Q: The target is an arthropod MADF domain-containing protein: MDSWSEEKILCLINVYKIKTLLWDPKNENHFKKNLKEDAWREIADEMESTAEQCRKKIISLLASFRREKNKTKQGTSTGKGRDEVYCSLPMKRLGF

The starting binder is a nanobody, numbered sequentially along its chain: DVQLVESGGGLVQAGGSLGLSCAASGTIFGPFLVGWYRQAPGKQREMVATSLSERITGYADSAKGRFTISRDNAKNTVYLQMNSLKPEDTAVYYCNYVEPGDGPGLADYWGQGTQVTVSS

In silico complex, binder last:
Amino acid sequence: MDSWSEEKILCLINVYKIKTLLWDPKNENHFKKNLKEDAWREIADEMESTAEQCRKKIISLLASFRREKNKTKQGTSTGKGRDEVYCSLPMKRLGF
Amino acid sequence: DVQLVESGGGLVQAGGSLGLSCAASGTIFGPFLVGWYRQAPGKQREMVATSLSERITGYADSAKGRFTISRDNAKNTVYLQMNSLKPEDTAVYYCNYVEPGDGPGLADYWGQGTQVTVSS
């Protein structure tokens, strides 16, 4: 299940963002099911997870961000011990 | 509409430093994903630095230890401090803001880019 560290979450959302065919109807491949399945497989491989778990996590993250946006007046992080998180994006495989 | 304007690019000698900034107009809602990307001639655009909220940052191997991303949400501005510059850092640098769209969608915004040239 779900040991989504902050590092993994950062990597996931960055990989998802780059694969615009998964979410942008203006992408010429957005309606090509096989290409979208390939893209989810690539994300899953990078996250060492499954496509279904990655998809569910993305939806959950976006919902959480929308809730933060709706609160708007609360722009404060409480953490001082900020951790440096490393994300090695497979840019050559993402190719976009 | 959200618009992003990069500044701070230019010509610098190897070993030097540059600070890039990206001012956003319109709305940036909360601690969403921001990043700096670069594209050298004939190469694919690549991520250099990324930030999810002010607490979580990530860097490409090529930038780690030399570049620092930071953000000032009150000013709708994101920064990239680049130290120990090398000729291979020569590229057009783009800032990027991402916020949630409908359902699984994202709203993805890019600046026009600022040229960084590092001479030997």

A: All structures and binding outcomes here are computed predictions, not measurements.

Q: Would histidine in place of Asn96 and asparagine in place of Leu106, both in the binder's CDR3, make it better?

A: Probably not; it looks far worse, with no reliable pose. Asn96 hydrogen-bonds to target Lys17, and Leu106 rests against target Tyr16, Lys17, Trp23 and Leu62. Losing either could be responsible.

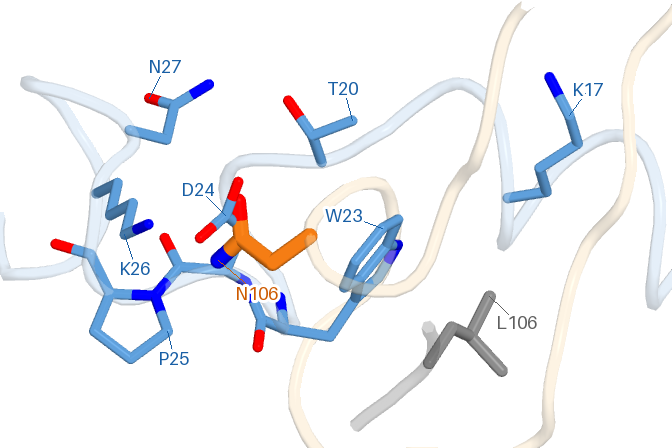
Asparagine in place of Leu106, overlaid on the earlier pose near target Lys17 and Trp23, with old side chain gray, new orange and target blue. Only one of the repeated predictions is pictured each time, with dashes for its possible hydrogen bonds; the description keeps to bonds found in a majority of the models.

Q: What happens to binding with asparagine in place of Ser53, in CDR2?

A: It probably improves, making this the running best. Serine has no steady contact, whereas the longer asparagine reaches target Phe65. The pose shifts too, bringing binder Phe32 onto target Ile13, so the benefit may be partly indirect.

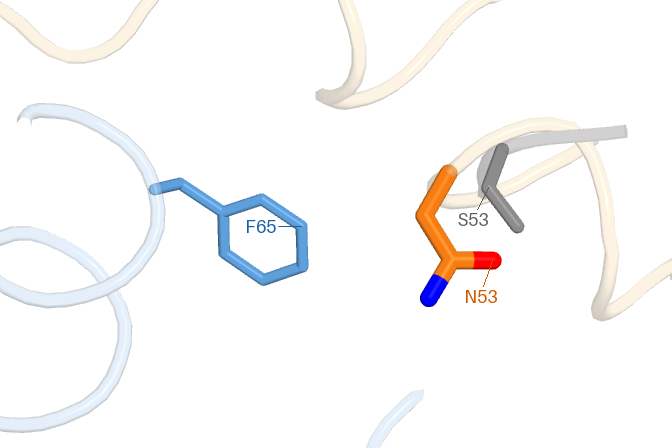
Asparagine in place of Ser53, with target Phe65.

Q: Is tyrosine in place of Phe32, in CDR1, harmful or helpful?

A: Very harmful, apparently. Phenylalanine lies against target Ile13, Leu62 and Phe65. In a shifted pose, tyrosine keeps Phe65 but leaves the other two for target Lys69, hydrogen-bonding to its backbone. That greasy patch probably accommodates a hydroxyl poorly.

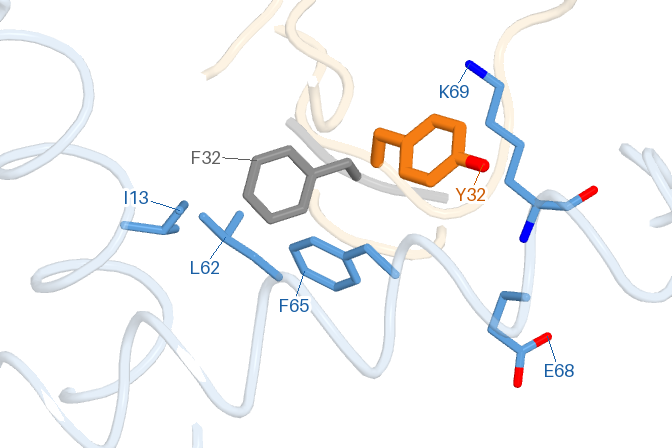
Tyrosine in place of Phe32, with target Ile13, Leu62, Phe65 and Lys69.

Q: Imagine tyrosine in place of Asn53 and histidine in place of Ile56. How would affinity compare?

A: It is predicted to be much lower. Tyrosine still meets target Phe65. Histidine hydrogen-bonds to target Glu6 but gives up isoleucine's contact with target Leu10, possibly a poor trade, though neither swap is isolated.

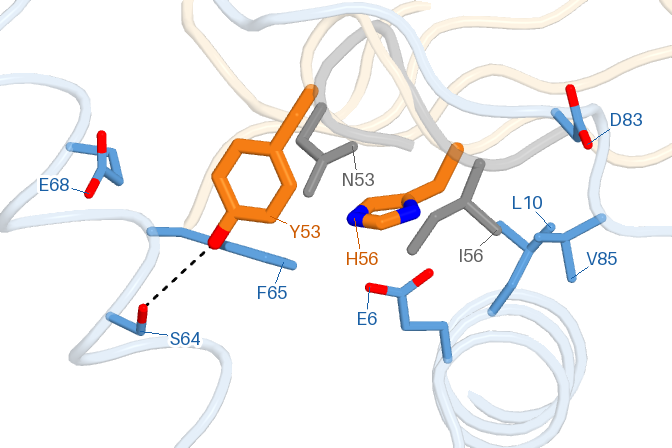
Tyrosine in place of Asn53 and histidine in place of Ile56, with target Glu6, Leu10 and Phe65.

Q: Suppose someone puts leucine in place of Pro104 and glutamate in place of Asp108. Would that be an upgrade?

A: Yes, a predicted upgrade, and both carry forward. Leucine keeps the backbone hydrogen bond to target Tyr16 and adds hydrophobic contact with target Ile58 and Ile59. Glutamate, longer than aspartate, stays on target Trp23 and forms a salt bridge with target Lys17. Either could help.

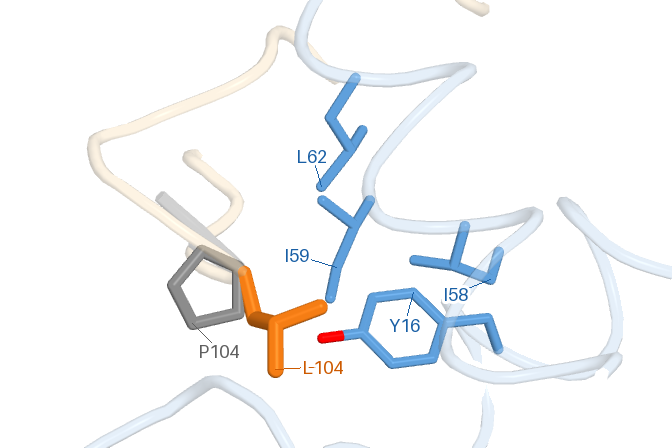
Leucine in place of Pro104, with target Tyr16, Ile58 and Ile59.

Q: What if we go with leucine in place of Ile56, phenylalanine in place of Tyr59 and valine in place of Pro100?

A: Predicted binding improves, and all three join the running best. Valine adds target Phe65 to proline's contacts with target Leu62 and Arg66, extending nonpolar coverage. Leucine keeps target Glu6 and Leu10 but leaves Val85, while phenylalanine loses tyrosine's contact with target Glu84. Binder Thr50 also gains a hydrogen bond to target Asn14. The credit cannot be divided.

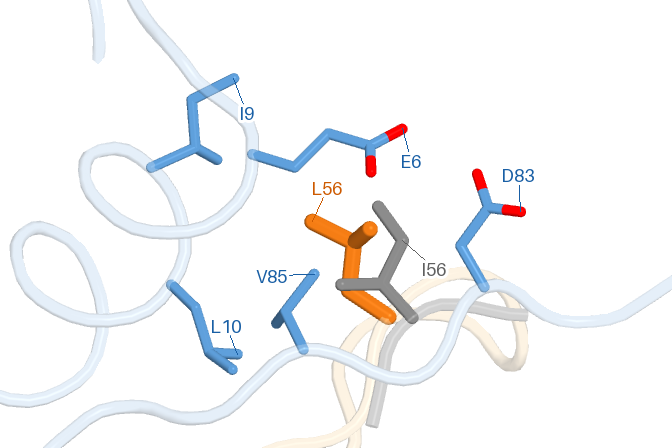
Leucine in place of Ile56, with target Glu6, Leu10 and Val85.

Q: Would methionine in place of Leu52 make the binder better?

A: Probably not; it looks unchanged, so leucine stays. Flexible methionine adds target Ile9 and Phe65 to the existing Ile13 contact, yet touching more brings no evident gain.

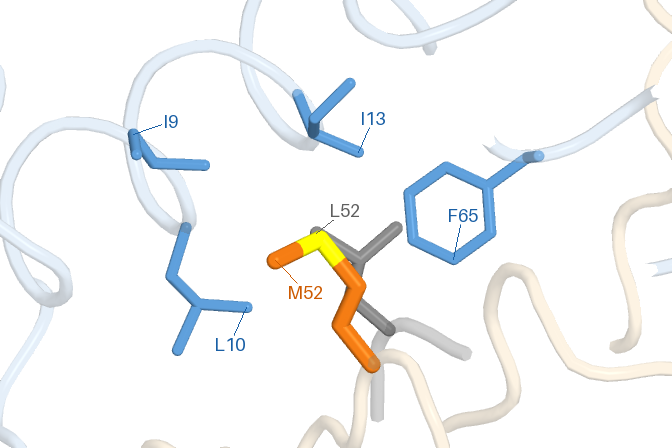
Methionine in place of Leu52, with target Ile9, Ile13 and Phe65.

Q: What happens with isoleucine in place of Leu56, tyrosine in place of Phe59 and leucine in place of Gly105?

A: Binding probably deteriorates sharply. The two reversions change little locally. Leu105 settles on target Tyr16, Lys17, Trp23 and Leu62, the surface binder Leu106 uses. The pose shifts and binder Phe32 loses its hydrophobic contacts, perhaps because of crowding.

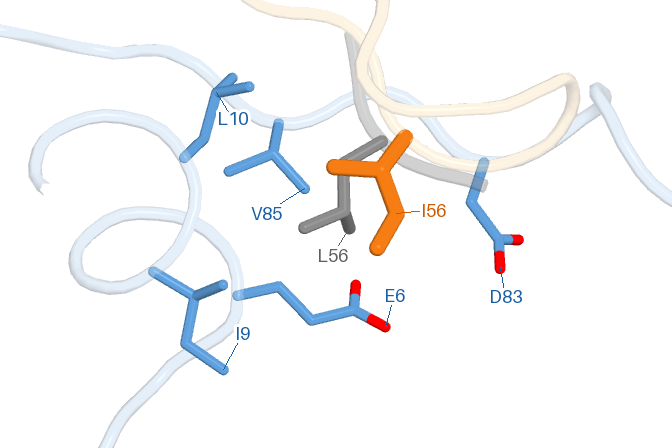
Isoleucine in place of Leu56, with target Glu6 and Leu10.

Q: Are isoleucine in place of Thr50, isoleucine in place of Leu52 and serine in place of Glu108 harmful or helpful?

A: Very harmful together, apparently. Position 50 loses its hydroxyl and its hydrogen bond to target Asn14, and position 108 loses its salt bridge to target Lys17. Ile52 adds target Leu10 and Phe65, which seemingly cannot compensate.

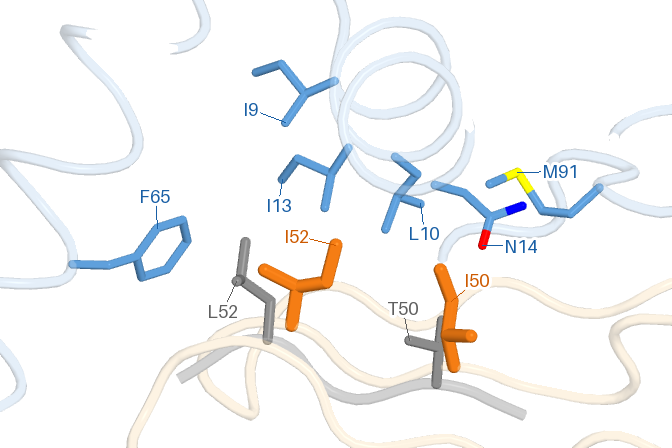
Isoleucine in place of both Thr50 and Leu52, with target Leu10, Ile13, Asn14 and Phe65.

Q: Imagine tryptophan in place of Phe29 and glutamine in place of Leu104. How would affinity compare?

A: Expect it to be far lower. Either ring at 29 only grazes the target. Glutamine keeps target Tyr16 and Ile59 but loses target Arg55 and Ile58, so a polar amide at this largely hydrophobic spot is the likelier cause.

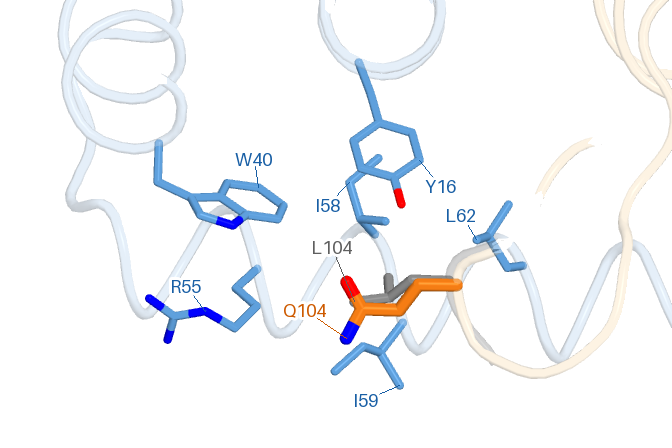
Glutamine in place of Leu104, with target Tyr16, Arg55, Ile58 and Ile59.

Q: Would isoleucine in place of Thr57 and serine in place of Val98 be an upgrade?

A: No, more of a wash in the predictions. Isoleucine adds target Glu84 and keeps the hydrogen bond to target Val85, which involves only backbone atoms. The smaller serine mostly withdraws from target Lys17. Neither is kept.

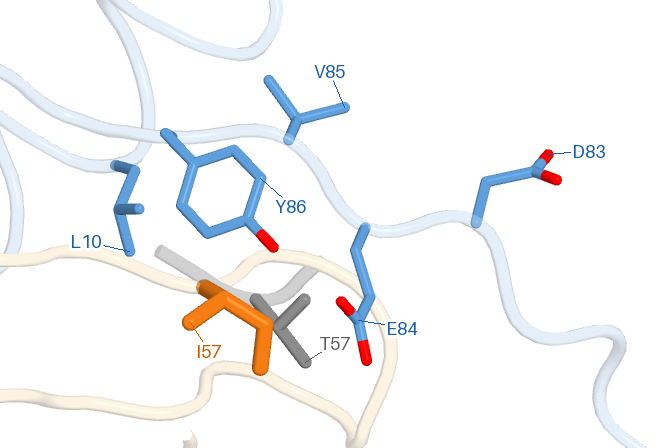
Isoleucine in place of Thr57, with target Glu84 and Val85.

Q: What if we go with valine in place of Leu56 and asparagine in place of Asp102?

A: Predicted binding is roughly unchanged. Valine still covers target Glu6 and Leu10. Residue 102 only brushes target Arg66 either way, so its charge seems dispensable.

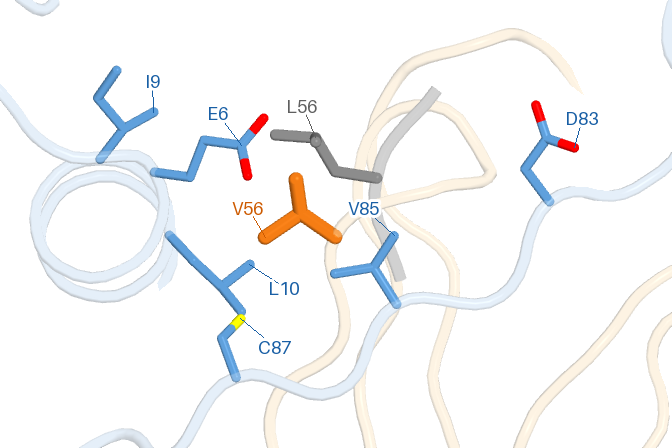
Valine in place of Leu56, with target Glu6 and Leu10.

Q: Would tryptophan in place of Gly30, isoleucine in place of Val98 and tryptophan in place of Gly105 make the binder better?

A: Probably not; it looks worse. Trp30 gains target Phe65, Lys69 and Thr72, Ile98 stays on target Lys17, and Trp105 hardly engages. Binder Leu106 loses target Lys17. Replacing glycines may strain the loops.

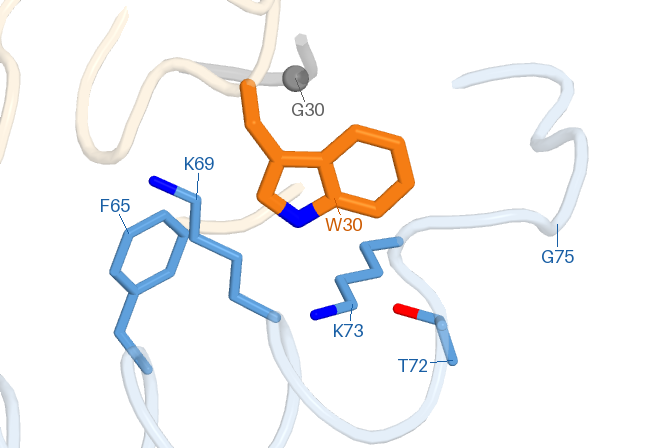
Tryptophan in place of Gly30, with target Phe65, Lys69 and Thr72.

Q: What happens with histidine in place of Thr50, glutamate in place of Gly58 and glycine in place of Asp102?

A: Binding probably deteriorates badly, and no dependable pose emerges. Thr50 fits against target Leu10 and Asn14, and Gly58 skims target Leu10, Val85 and Cys87. Larger residues may not fit there, while Asp102 has little contact to lose.

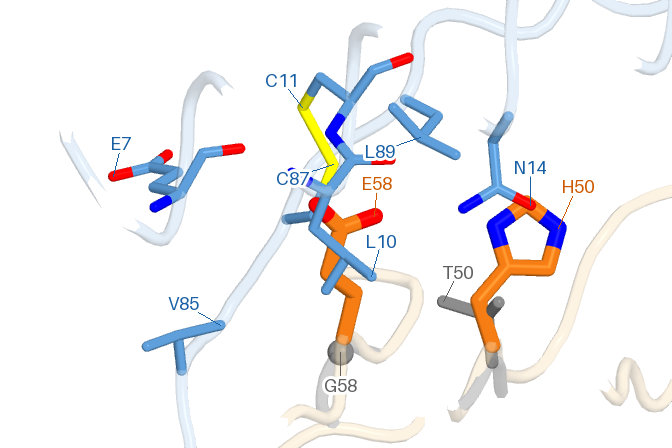
Histidine in place of Thr50 and glutamate in place of Gly58, overlaid on the earlier pose near target Leu10, Asn14 and Val85.

Q: Are asparagine in place of Phe32 and isoleucine in place of Phe59 harmful or helpful?

A: Harmful, apparently. Neither new residue holds a steady contact. Phe59 is peripheral already, so losing Phe32's ring from target Ile13, Leu62 and Phe65 probably matters more.

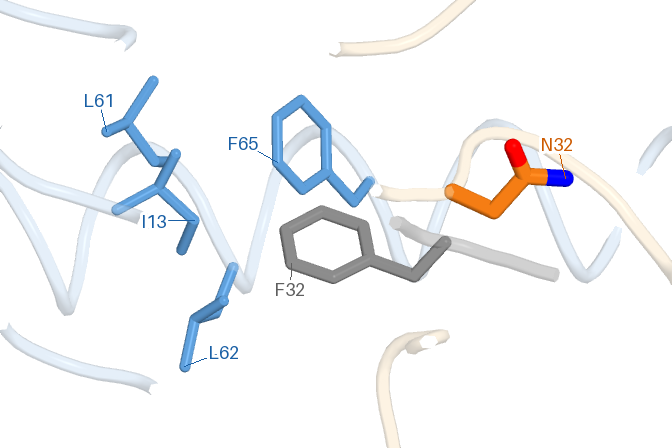
Asparagine in place of Phe32, with target Ile13, Leu62 and Phe65.

Q: Imagine histidine in place of the binder's Arg55 and leucine in place of Phe59. How would affinity compare?

A: It is predicted to be comparable. Either residue at 55 only skirts target Asp83, and leucine picks up target Tyr86. Binder Glu99 loses its salt bridge to target Lys69 without evident net cost.

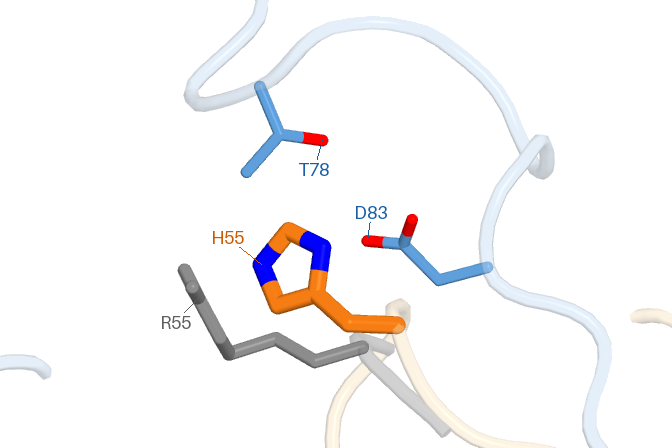
Histidine in place of binder Arg55, with target Thr78 and Asp83.

Q: Would isoleucine in place of Leu56 and proline in place of Leu104 be an upgrade?

A: No, a predicted downgrade. Isoleucine keeps the same partners. Proline retains the backbone bond to target Tyr16 but loses target Arg55, Ile58 and Ile59, again suggesting that leucine's hydrophobic reach matters.

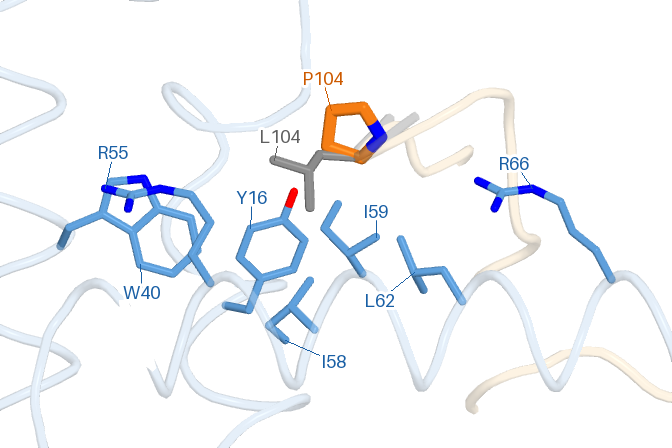
Proline in place of Leu104, with target Tyr16, Arg55, Ile58 and Ile59.

Q: What if we go with isoleucine in place of Phe29 and valine in place of Leu33?

A: Predicted binding gets weaker. Position 29 remains marginal. Leu33 spans target Ile13, Asn14 and Lys17, whereas valine scarcely reaches the first two and is probably too short.

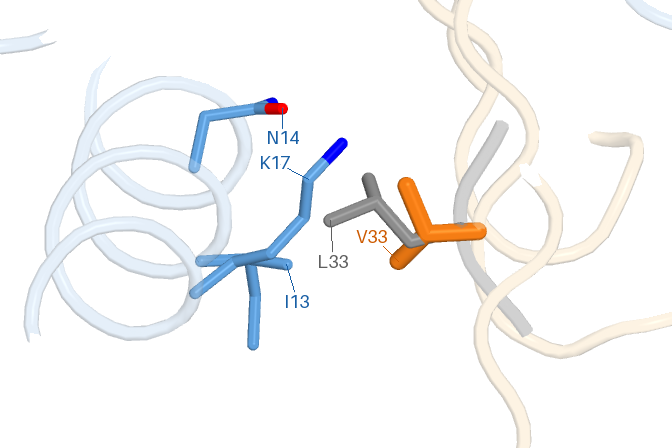
Valine in place of Leu33, with target Ile13, Asn14 and Lys17.

Q: Would isoleucine in place of Asn53, alanine in place of Gly58 and tyrosine in place of Leu106 make the binder better?

A: Probably not; it looks far worse, without a trustworthy pose. Asn53 meets target Phe65, Gly58 skims target Val85, and Leu106 nestles by target Tyr16 and Trp23. Each swap could disturb the fit, but none can be singled out.

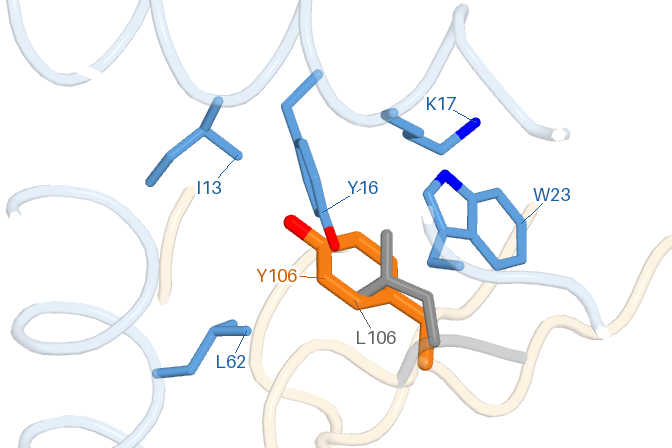
Tyrosine in place of Leu106, with target Tyr16, Lys17, Trp23 and Leu62.

Q: Which candidate is best overall?

A: The one carrying Asn53, Leu56, Phe59, Val100, Leu104 and Glu108, predicted to bind far better than the start: DVQLVESGGGLVQAGGSLGLSCAASGTIFGPFLVGWYRQAPGKQREMVATSLNERLTGFADSAKGRFTISRDNAKNTVYLQMNSLKPEDTAVYYCNYVEVGDGLGLAEYWGQGTQVTVSS

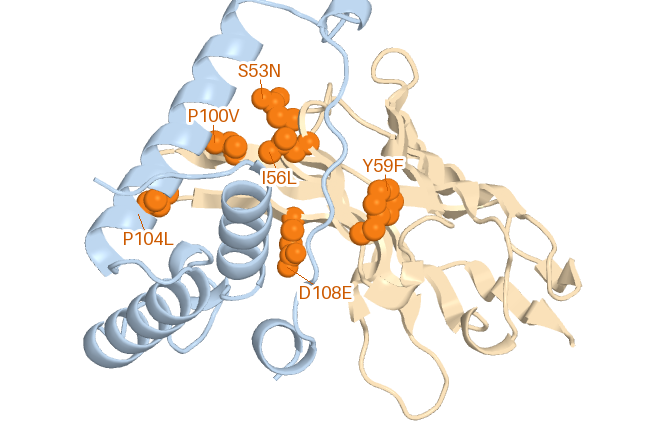
The final complex, with target pale blue, binder pale orange and changed side chains as orange spheres.

Q: What does this target want from a binder?

A: The predictions favor hydrophobic cover for its helices: phenylalanine at binder position 32 against target Ile13, Leu62 and Phe65, leucine at 33 against Ile13, at 104 against Ile58 and Ile59, and at 106 against Tyr16 and Trp23. Aliphatic residues suit 56 and 100, and asparagine at 53 beside target Phe65 is the one gain traced to a single swap.

They also favor polar partners: binder Tyr37, Asn96 and Glu108 for target Lys17, binder Thr50 for target Asn14, and backbone hydrogen bonds to target Tyr16, Arg66 and Val85.

They disfavor polar groups at 32 and 104, shortening 33, and replacing the glycines at 58 and 105, although most of this evidence comes from combined swaps. Extra contacts alone do not ensure better predicted binding.